# Substitutions in a minibinder against a ricin B lectin domain

The target is a ricin B lectin domain-containing protein from Rhizoctonia solani: MKPGTYKIVNLASGTAMTDTGSGVVGQRKGDTQRQQWFAQQSGEGYQFKNVGSGGYLALMSTDDHRNELYCGVYPTTWKLTHNPYHTGQDMYGMMMGDTDRILDLGHWGSRADGTRIHGFSHSRHDGPTIHRVWKFERINDQTGEVSTELAKAKEELSRAQNTIQTQATEIEFLRKLLLDSRQVDPINISDLSQQRSRGTDKTRSISPQEIPNNMT

The starting binder has 93 residues: MVRLKDLANLMEYAEEAGDSPDITLEEFAEDGWTIAKISEITTLDGYEYNVYYASRENDDGDEDRYLLFVPKDEDDDEGTVYGYLPASEVDID

A model of the two together, with the target as the first chain:
């Protein structure tokens, strides 16, 4: 599967995986961002960030019964598997990491709004289980993450800005050294002091010696 | 072994283990099964099911037995079976 933004639709019910704020459930397909998921690469699998809530898809527990699906702060890696009975494009079982927990739309794939999604043991039953198969309907190419090239470019920009600042400091230090060597000649200093007129229209040059904190 | 009186636990076992067959009570009956309604369930999340016991003699003369879970649906006169569980895993008494 290609990273991007998807609607995750149960093959049995046609309802979409939806973060309601109090859990992740099946709901009728619509236009809400709560039914949209950034699929981001995570090791050999994916993590899913809800576009509407910003939470990552996770199981509350791996205990035996009705463990609940929710969106949380920490990403979970999901492996997408093929069901041999449902081999269409972008149709997958969703398994949590290296566990045998597979996502199951409750009540054998009920289309009712708010139907819970469970992490059931896949190893107990290996049948067609159409309500454990999810169709990933692509919306766009956005993954909700900063690209590696953008991150590299930002780092390079930051280093260049630091270099420019360092060079500016060195230039100011050298300018002060040059002005100090000229101040060893009192005659030149005296002439400049007597000619400190500002009434003529000469371009006003600002003395460079006022930046002492950049001398080190 | 799960007891029939623990129907909420039976429901969870059926959901975890069972496929959703695409067949009806009428199709079961046409295939020679004897079917009797034995109970009703309302789950904690509000889903309502009728529970049936289905039996048929197999070719060896033994009895095949299942519990069938059928959602209560006034518009489904044929009785669509959403889940099943072998009765050998259940203490009926």
């Amino acid at each position: 599967m290609k990273p991007g933004t998807y609607k995750i639709v149960n093959l049995a019910s046609g309802t979409a995986m939806t973060d309601t704020g109090s859990g992740v459930v099946g709901q009728r397909k619509g236009d809400t961002q709560r039914q949209q998921w950034f699929a981001q690469q995570s090791g050999e699998g994916y993590q899913f960030k809800n576009v509407g809530s910003g939470g990552y898809l996770a199981l509350m527990s791996t205990d035996d019964h009705r463990n609940e699906l929710y969106c949380g702060v920490y990403p979970t890696t999901w492996k997408l598997t093929h069901n041999p009975y449902h081999t269409g494009q972008d149709m997958y079982g969703m398994m949590m990491g290296d566990t045998d927990r597979i996502l199951d739309l409750g009540h054998w794939g009920s289309r009712a709004d708010g139907t819970r999604i469970h992490g059931f043991s896949h190893s107990r039953h290996d049948g067609p289980t159409i309500h454990r198969v999810w169709k990933f309907e692509r919306i766009n190419d956005q993954t909700g993450e900063v690209s590696t090239e953008l991150a590299k470019a930002k780092e390079e920009l930051s280093r260049a800005q630091n270099t420019i600042q360092t060079q500016a400091t060195e230039i100011e230090f050298l300018r002060k050294l040059l002005l100090d060597s000229r101040q060893v000649d009192p005659i030149n200093i005296s002439d400049l002091s007597q000619q400190r007129s500002r009434g003529t229209d000469k371009t006003r040059s600002i003395s460079p010696q006022e930046i002492p904190n950049n001398m080190t | 072994m799960v007891r029939l009186k623990d129907l909420a636990n039976l429901m969870e076992y059926a959901e975890e283990a069972g496929d959703s067959p695409d067949i009806t009570l009428e199709e079961f009956a046409e295939d020679g099964w004897t079917i009797a309604k034995i109970s009703e369930i309302t789950t904690l999340d509000g889903y309502e099911y009728n529970v049936y016991y289905a039996s048929r003699e197999n070719d060896d003369g033994d009895e095949d037995r299942y519990l069938l879970f059928v959602p209560k649906d006034e518009d489904d006169d044929e009785g669509t079976v959403y889940g099943y569980l072998p009765a050998s895993e259940v203490d009926i008494d």

The site is mostly loops, carrying target Arg66, His107, Trp108, Arg124 and Arg132, with Phe120 on a strand. The binder meets it with its first helix, several strands and a loop. All structures and binding effects here come from computation, not experiment.

Every substitution is in the binder, and each variant is compared with the parent sequence, the best design so far.

## Glu12 to Asp, Tyr13 to Leu, Tyr47 to Asn

Problem: Were the binder to carry these substitutions, how would it fare?

Solution: Likely far worse than the parent sequence. Binder Glu12 originally forms a salt bridge with target Arg66, while Tyr13 has no steady contact. Binder Tyr47 lies against target His107, Ser110 and Ala112 and hydrogen-bonds to Thr115, a surface probably too broad for asparagine. The variant has no reliable placement, so its new contacts are unknown.

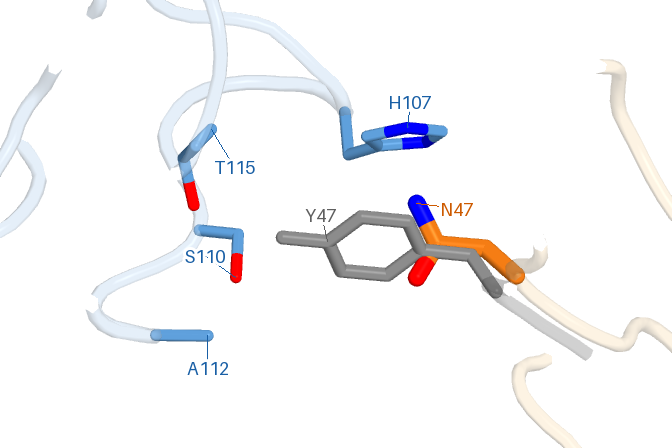
Tyr47 to Asn is overlaid on the parent pose near target His107, Ser110, Ala112 and Thr115, with the old side chain gray, the new orange and target residues blue. Throughout, dashed lines are the polar contacts of just the one model drawn; the text follows the consensus of the predictions, so the two can differ.

## Glu15 to Val, Glu16 to Val

Problem: Would these two helix valines tighten or loosen the grip?

Solution: Loosen it greatly, by prediction. Binder Glu15 touches target Trp108 and Phe120 and hydrogen-bonds to the His107 backbone. Binder Glu16 pairs with target Arg124 and bonds to the Ser121 backbone. Valine's short, nonpolar side chain cannot make these bonds and suits helices poorly, which may explain why no dependable pose emerges.

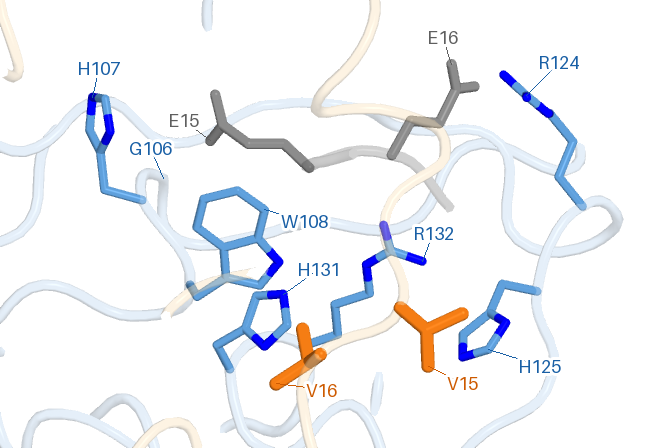
Glu15 to Val and Glu16 to Val are overlaid on the parent pose near target His107, Trp108, Arg124 and Arg132.

## Ala17 to Tyr, Asp19 to Gly, Tyr82 to Met

Problem: Up, down or flat: where do these substitutions send binding?

Solution: Far up, in the prediction, and this variant becomes the parent sequence. Binder Ala17 only grazes target Arg124 and His125, whereas tyrosine rests against Ser121 and Arg124, plausibly filling spare room. Binder Gly19 removes a charge near target Trp108, and binder Met82 keeps contact with that ring through a more flexible side chain.

Elsewhere, binder Tyr13 and Tyr47 gain hydrogen bonds to target Arg124 and Ser110, respectively, and binder Glu16 shifts its salt bridge from target Arg124 to Arg101. No single substitution can take the credit.

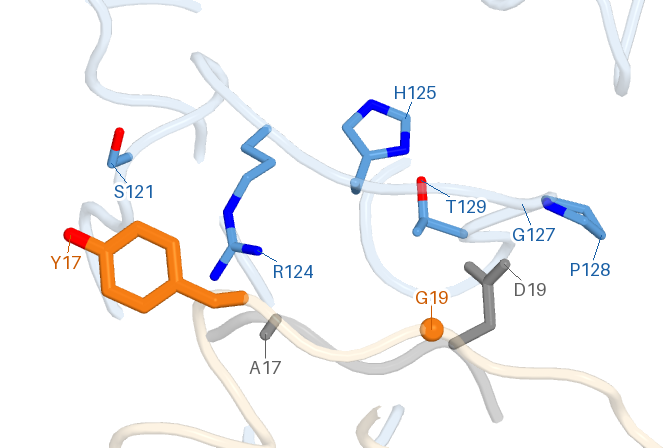
Ala17 to Tyr and Asp19 to Gly appear with target Ser121, Arg124, His125 and Pro128.

## Glu12 to Asp, Met82 to Tyr

Problem: Should this pair go into an affinity-maturation round?

Solution: No; it is predicted to undermine binding severely. In the parent, binder Glu12 touches target Arg66, and binder Met82 touches target Trp108. Shortening the acid or restoring the bulky tyrosine could upset that fit, but without a credible pose the contacts cannot say which.

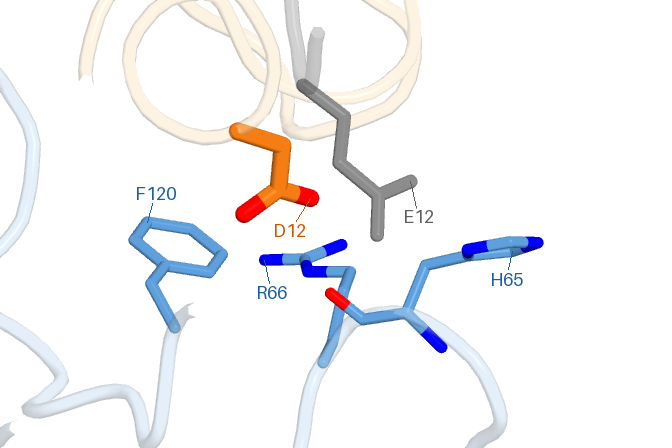
Glu12 to Asp is overlaid on the parent pose beside target His65, Arg66 and Phe120.

## Glu12 to Asp, Tyr17 to Gly, Tyr47 to Asp

Problem: How should this variant rank against the parent sequence?

Solution: Far below it in predicted binding, with no settled pose. Besides shortening the acid near target Arg66, it removes two binder rings: Tyr17 from target Ser121 and Arg124, and Tyr47 from target His107 and Ser110. Lost packing is a plausible cause.

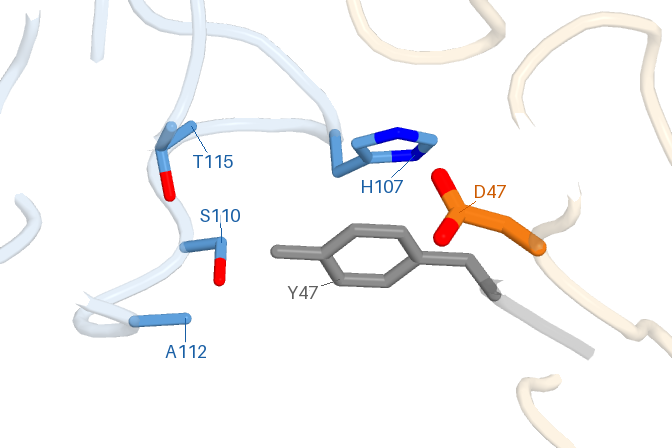
Tyr47 to Asp is overlaid on the parent pose near target His107, Ser110, Ala112 and Thr115.

## Met11 to Glu, Tyr47 to Asn

Problem: How would a binder carrying this pair fare against the target?

Solution: Likely much worse than the parent, and its placement is uncertain. Binder Met11 lies against target Trp108, where glutamate would put a charge beside a largely nonpolar ring. Binder Asn47 also gives up the aromatic surface that meets target His107 and Ser110. Either could be costly.

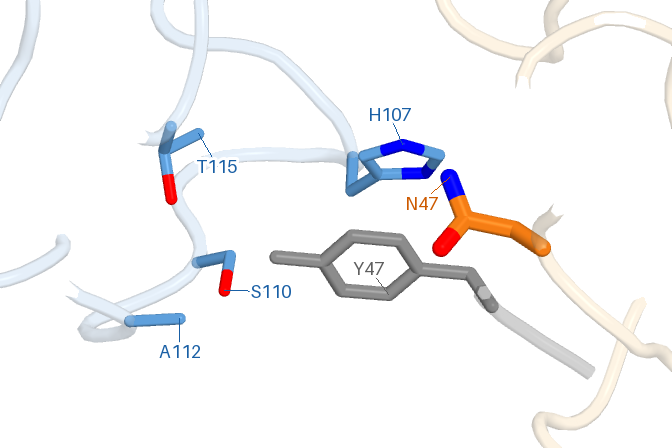
Tyr47 to Asn is superimposed on the parent pose beside target His107, Ser110, Ala112 and Thr115.

## Glu12 to Asp, Leu85 to Ile

Problem: Would these substitutions tighten or loosen the hold on the target?

Solution: Tighten it, by prediction, and both pass into the parent sequence. Binder Asp12 forms a salt bridge with target Arg66, which Glu12 merely touches in the preceding parent, so the shorter acid may align better here. Binder position 85 has no steady target contact before or after. The binder's Gly19 backbone gains a hydrogen bond to target Trp108, while binder Glu16 and Glu89 lose salt bridges to target Arg101 and Arg124, respectively.

Neither substitution is isolated, but the result suggests that earlier Asp12 variants suffer from their accompanying changes.

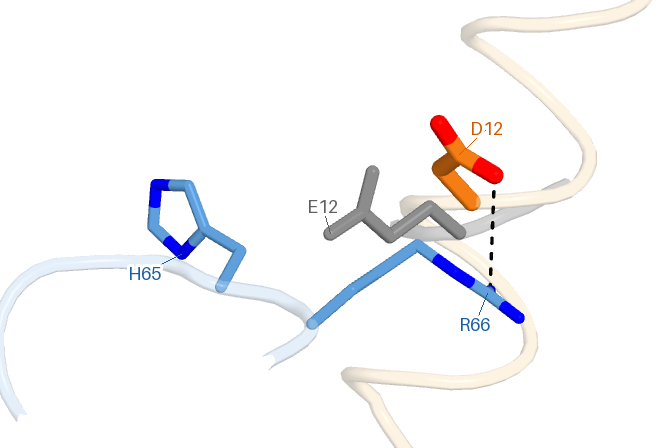
Glu12 to Asp appears with target His65 and Arg66.

## Ala14 to Tyr, Asp45 to His

Problem: Does binding go up, go down or stay flat with this pair?

Solution: Sharply down, as modelled, with no trustworthy pose. Binder Ala14 sits against target Trp108, where tyrosine may not fit. In a binder loop, Asp45 hydrogen-bonds to target His107, and a larger histidine may miss that geometry.

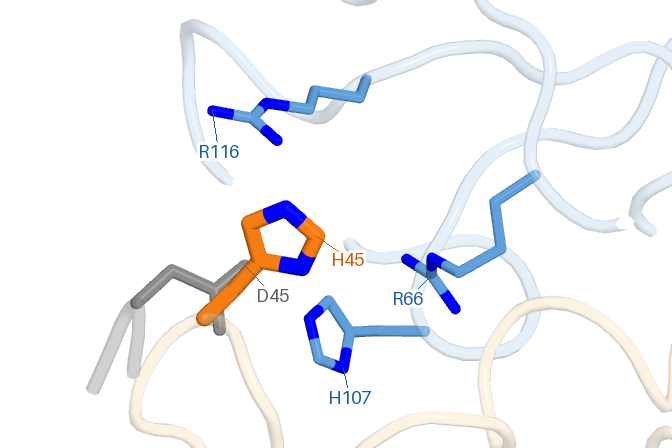
Asp45 to His is overlaid on the parent pose near target Arg66, His107 and Arg116.

## Ala14 to Glu, Glu16 to Phe, Ser20 to Met

Problem: Do these substitutions belong in an affinity-maturation round?

Solution: No; expected binding is far weaker, and the pose is unresolved. Binder Glu14 would bring bulk and charge against target Trp108. Binder Phe16 would put a rigid ring where glutamate fits against target His65 and Phe120. Binder Ser20 only brushes the target, so its contacts explain little.

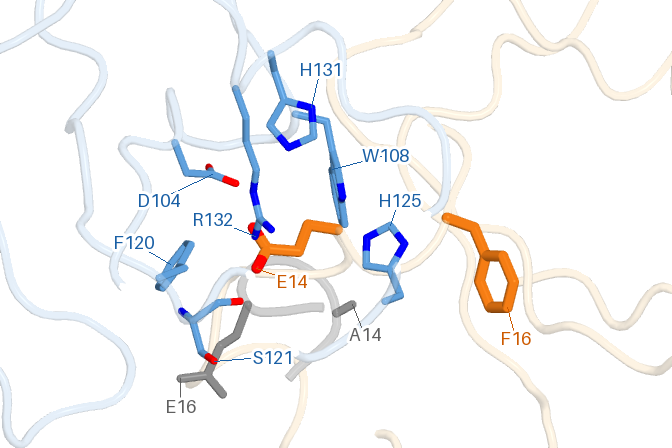
Glu16 to Phe and Ala14 to Glu are overlaid on the parent pose near target Trp108, Phe120 and Arg132.

## Asp12 to Arg, Phe69 to Met

Problem: Where does this variant rank relative to the parent sequence?

Solution: Far below it in computed binding, without a reliable placement. Binder Arg12 replaces the acid paired with target Arg66, probably turning attraction into repulsion. On the binder's third strand, Met69 replaces a ring that touches target Trp108, which may add to the loss.

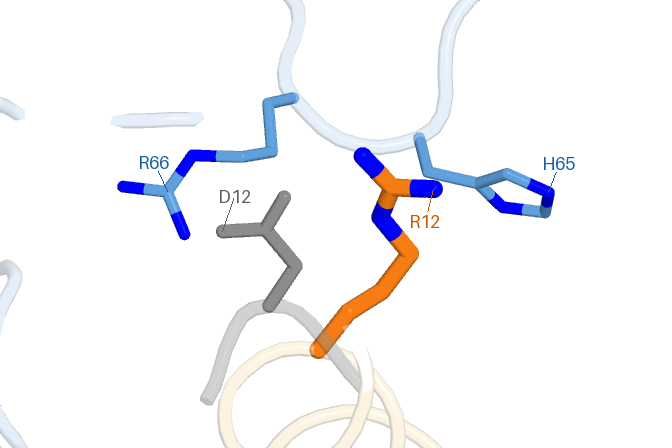
Asp12 to Arg is overlaid on the parent pose beside target His65 and Arg66.

## Glu15 to Met, Gly83 to Tyr

Problem: Were the binder to take both substitutions, how would it compare?

Solution: Likely far worse than the parent, with no clear pose. Binder Glu15 now forms a salt bridge with target Arg66 as well as bonding to the His107 backbone. Methionine has similar length but cannot replace these polar contacts. Binder Gly83 just reaches target Trp108, so tyrosine there might cause crowding.

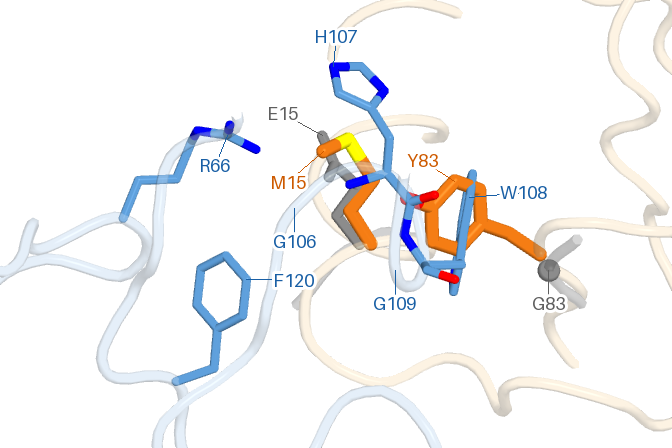
Glu15 to Met and Gly83 to Tyr are overlaid on the parent pose near target Arg66, His107, Trp108 and Phe120.

## Tyr17 to Gly, Tyr47 to Asn, Met82 to Tyr

Problem: Would this trio strengthen or weaken the grip?

Solution: Weaken it greatly, by prediction, leaving no dependable pose. Binder Tyr17 now rests on target His125 and bonds to it through the binder backbone. Glycine keeps a backbone but loses the ring and may destabilize the helix. The other substitutions could disturb packing against target His107, Ser110 and Trp108.

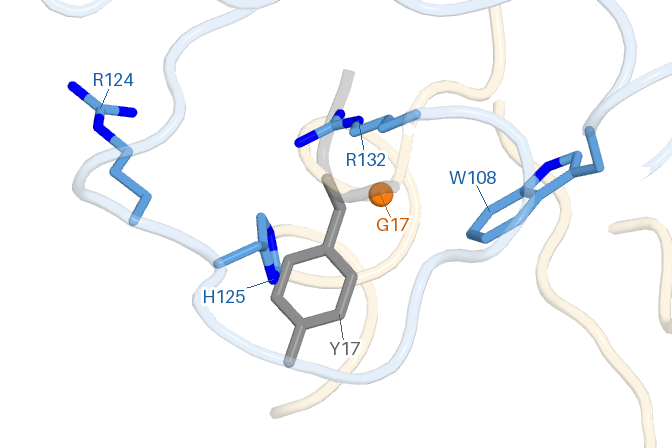
Tyr17 to Gly appears with target Trp108, Arg124, His125 and Arg132.

## Tyr17 to Gly, Tyr47 to Asp

Problem: Up, down or flat: how does binding respond to this pair?

Solution: Far down, in the prediction, and the placement is uncertain. Binder Asp12 and Met82 remain, so replacing these two tyrosines is enough for a large loss. Their packing on target His125, His107 and Ser110 probably matters, though each ring's share is unknown.

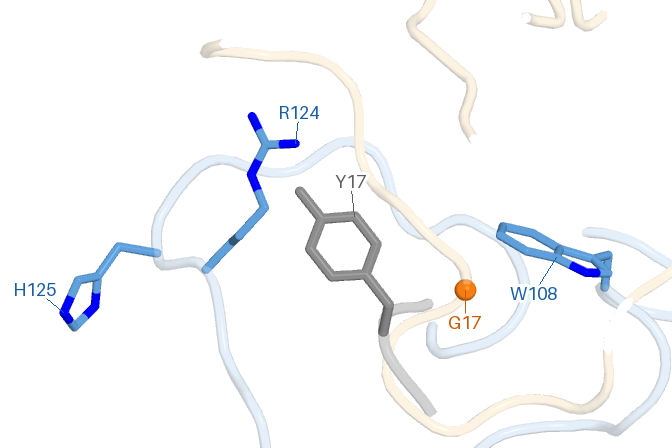
Tyr17 to Gly is shown beside target Trp108, Arg124 and His125.

## Tyr13 to Ile, Tyr47 to Phe, Tyr49 to Phe

Problem: Should affinity maturation take up these substitutions?

Solution: No; they are expected to weaken binding greatly, and no convincing pose results. Binder Tyr13, Tyr47 and Tyr49 hydrogen-bond to target Arg124, Ser110 and His107, respectively. Phenylalanine keeps the ring without the hydroxyl, suggesting that these bonds matter, although binder Ile13 could also spoil packing against target Arg124.

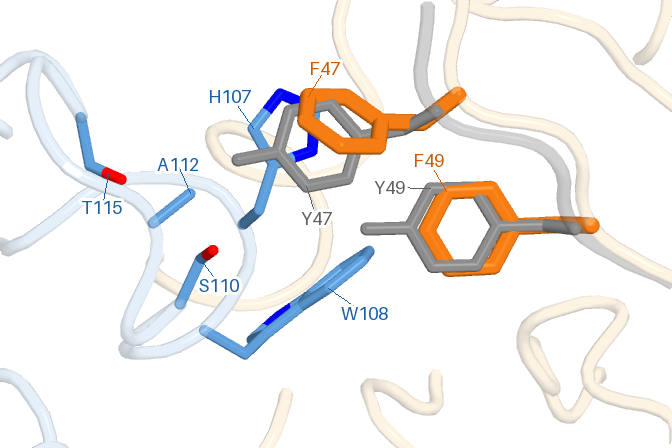
Tyr47 to Phe and Tyr49 to Phe are overlaid on the parent pose near target His107, Trp108 and Ser110.

## Ala14 to Arg, Glu15 to Asp, Glu16 to Gln

Problem: How should this helix variant be ranked against the parent sequence?

Solution: Far below it in predicted binding, with its pose unresolved. Binder Arg14 may crowd target Trp108, and binder Asp15 may fall short of target Arg66 and His107. Binder Gln16 removes a negative charge at an arginine-rich site, though the parent's Glu16 has no salt bridge to lose.

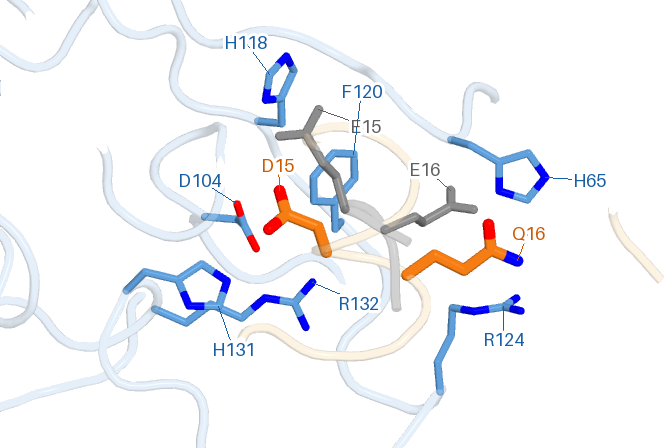
Glu15 to Asp and Glu16 to Gln are overlaid on the parent pose near target His65, Phe120, Arg124 and Arg132.

## What the target wants from a binder

The best design carries Glu12 to Asp, Ala17 to Tyr, Asp19 to Gly, Tyr82 to Met and Leu85 to Ile, and is predicted to bind far better than the start: MVRLKDLANLMDYAEEYGGSPDITLEEFAEDGWTIAKISEITTLDGYEYNVYYASRENDDGDEDRYLLFVPKDEDDDEGTVMGYIPASEVDID

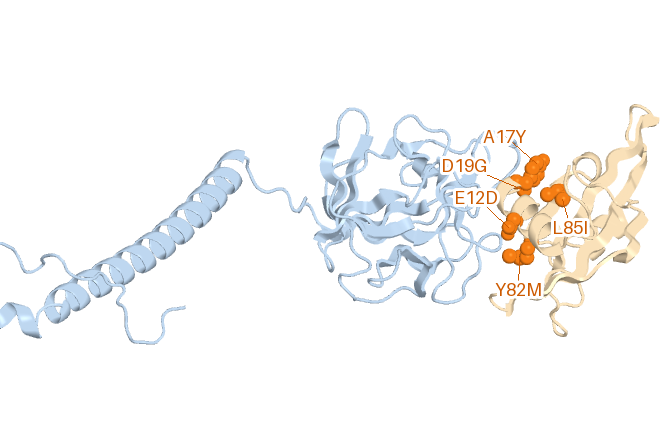
The whole final complex shows the target in pale blue and the binder in pale orange, with side chains that differ from the start as orange spheres.

The predictions favor surrounding target Trp108 with largely nonpolar binder side chains: Met11, a small Ala14, Tyr49, Phe69 and Met82, with Gly19 adding a backbone hydrogen bond. They favor binder acids Asp12 and Glu15 facing target Arg66, and long glutamates at 15 and 16 lying against target Phe120 while their backbones bond to target Arg132. Binder tyrosines 13, 17, 47 and 49 combine packing with hydrogen bonds across target Arg124, His125, Ser110 and His107, and binder Thr43 and Asp45 also meet His107.

The predictions disfavor variants that add bulk or charge at binder position 14, put a charge at 11 or a positive one at 12, replace the glutamates at 15 and 16, or strip these tyrosines of rings or hydroxyls. Because every variant combines substitutions, each preference at a single position remains an inference.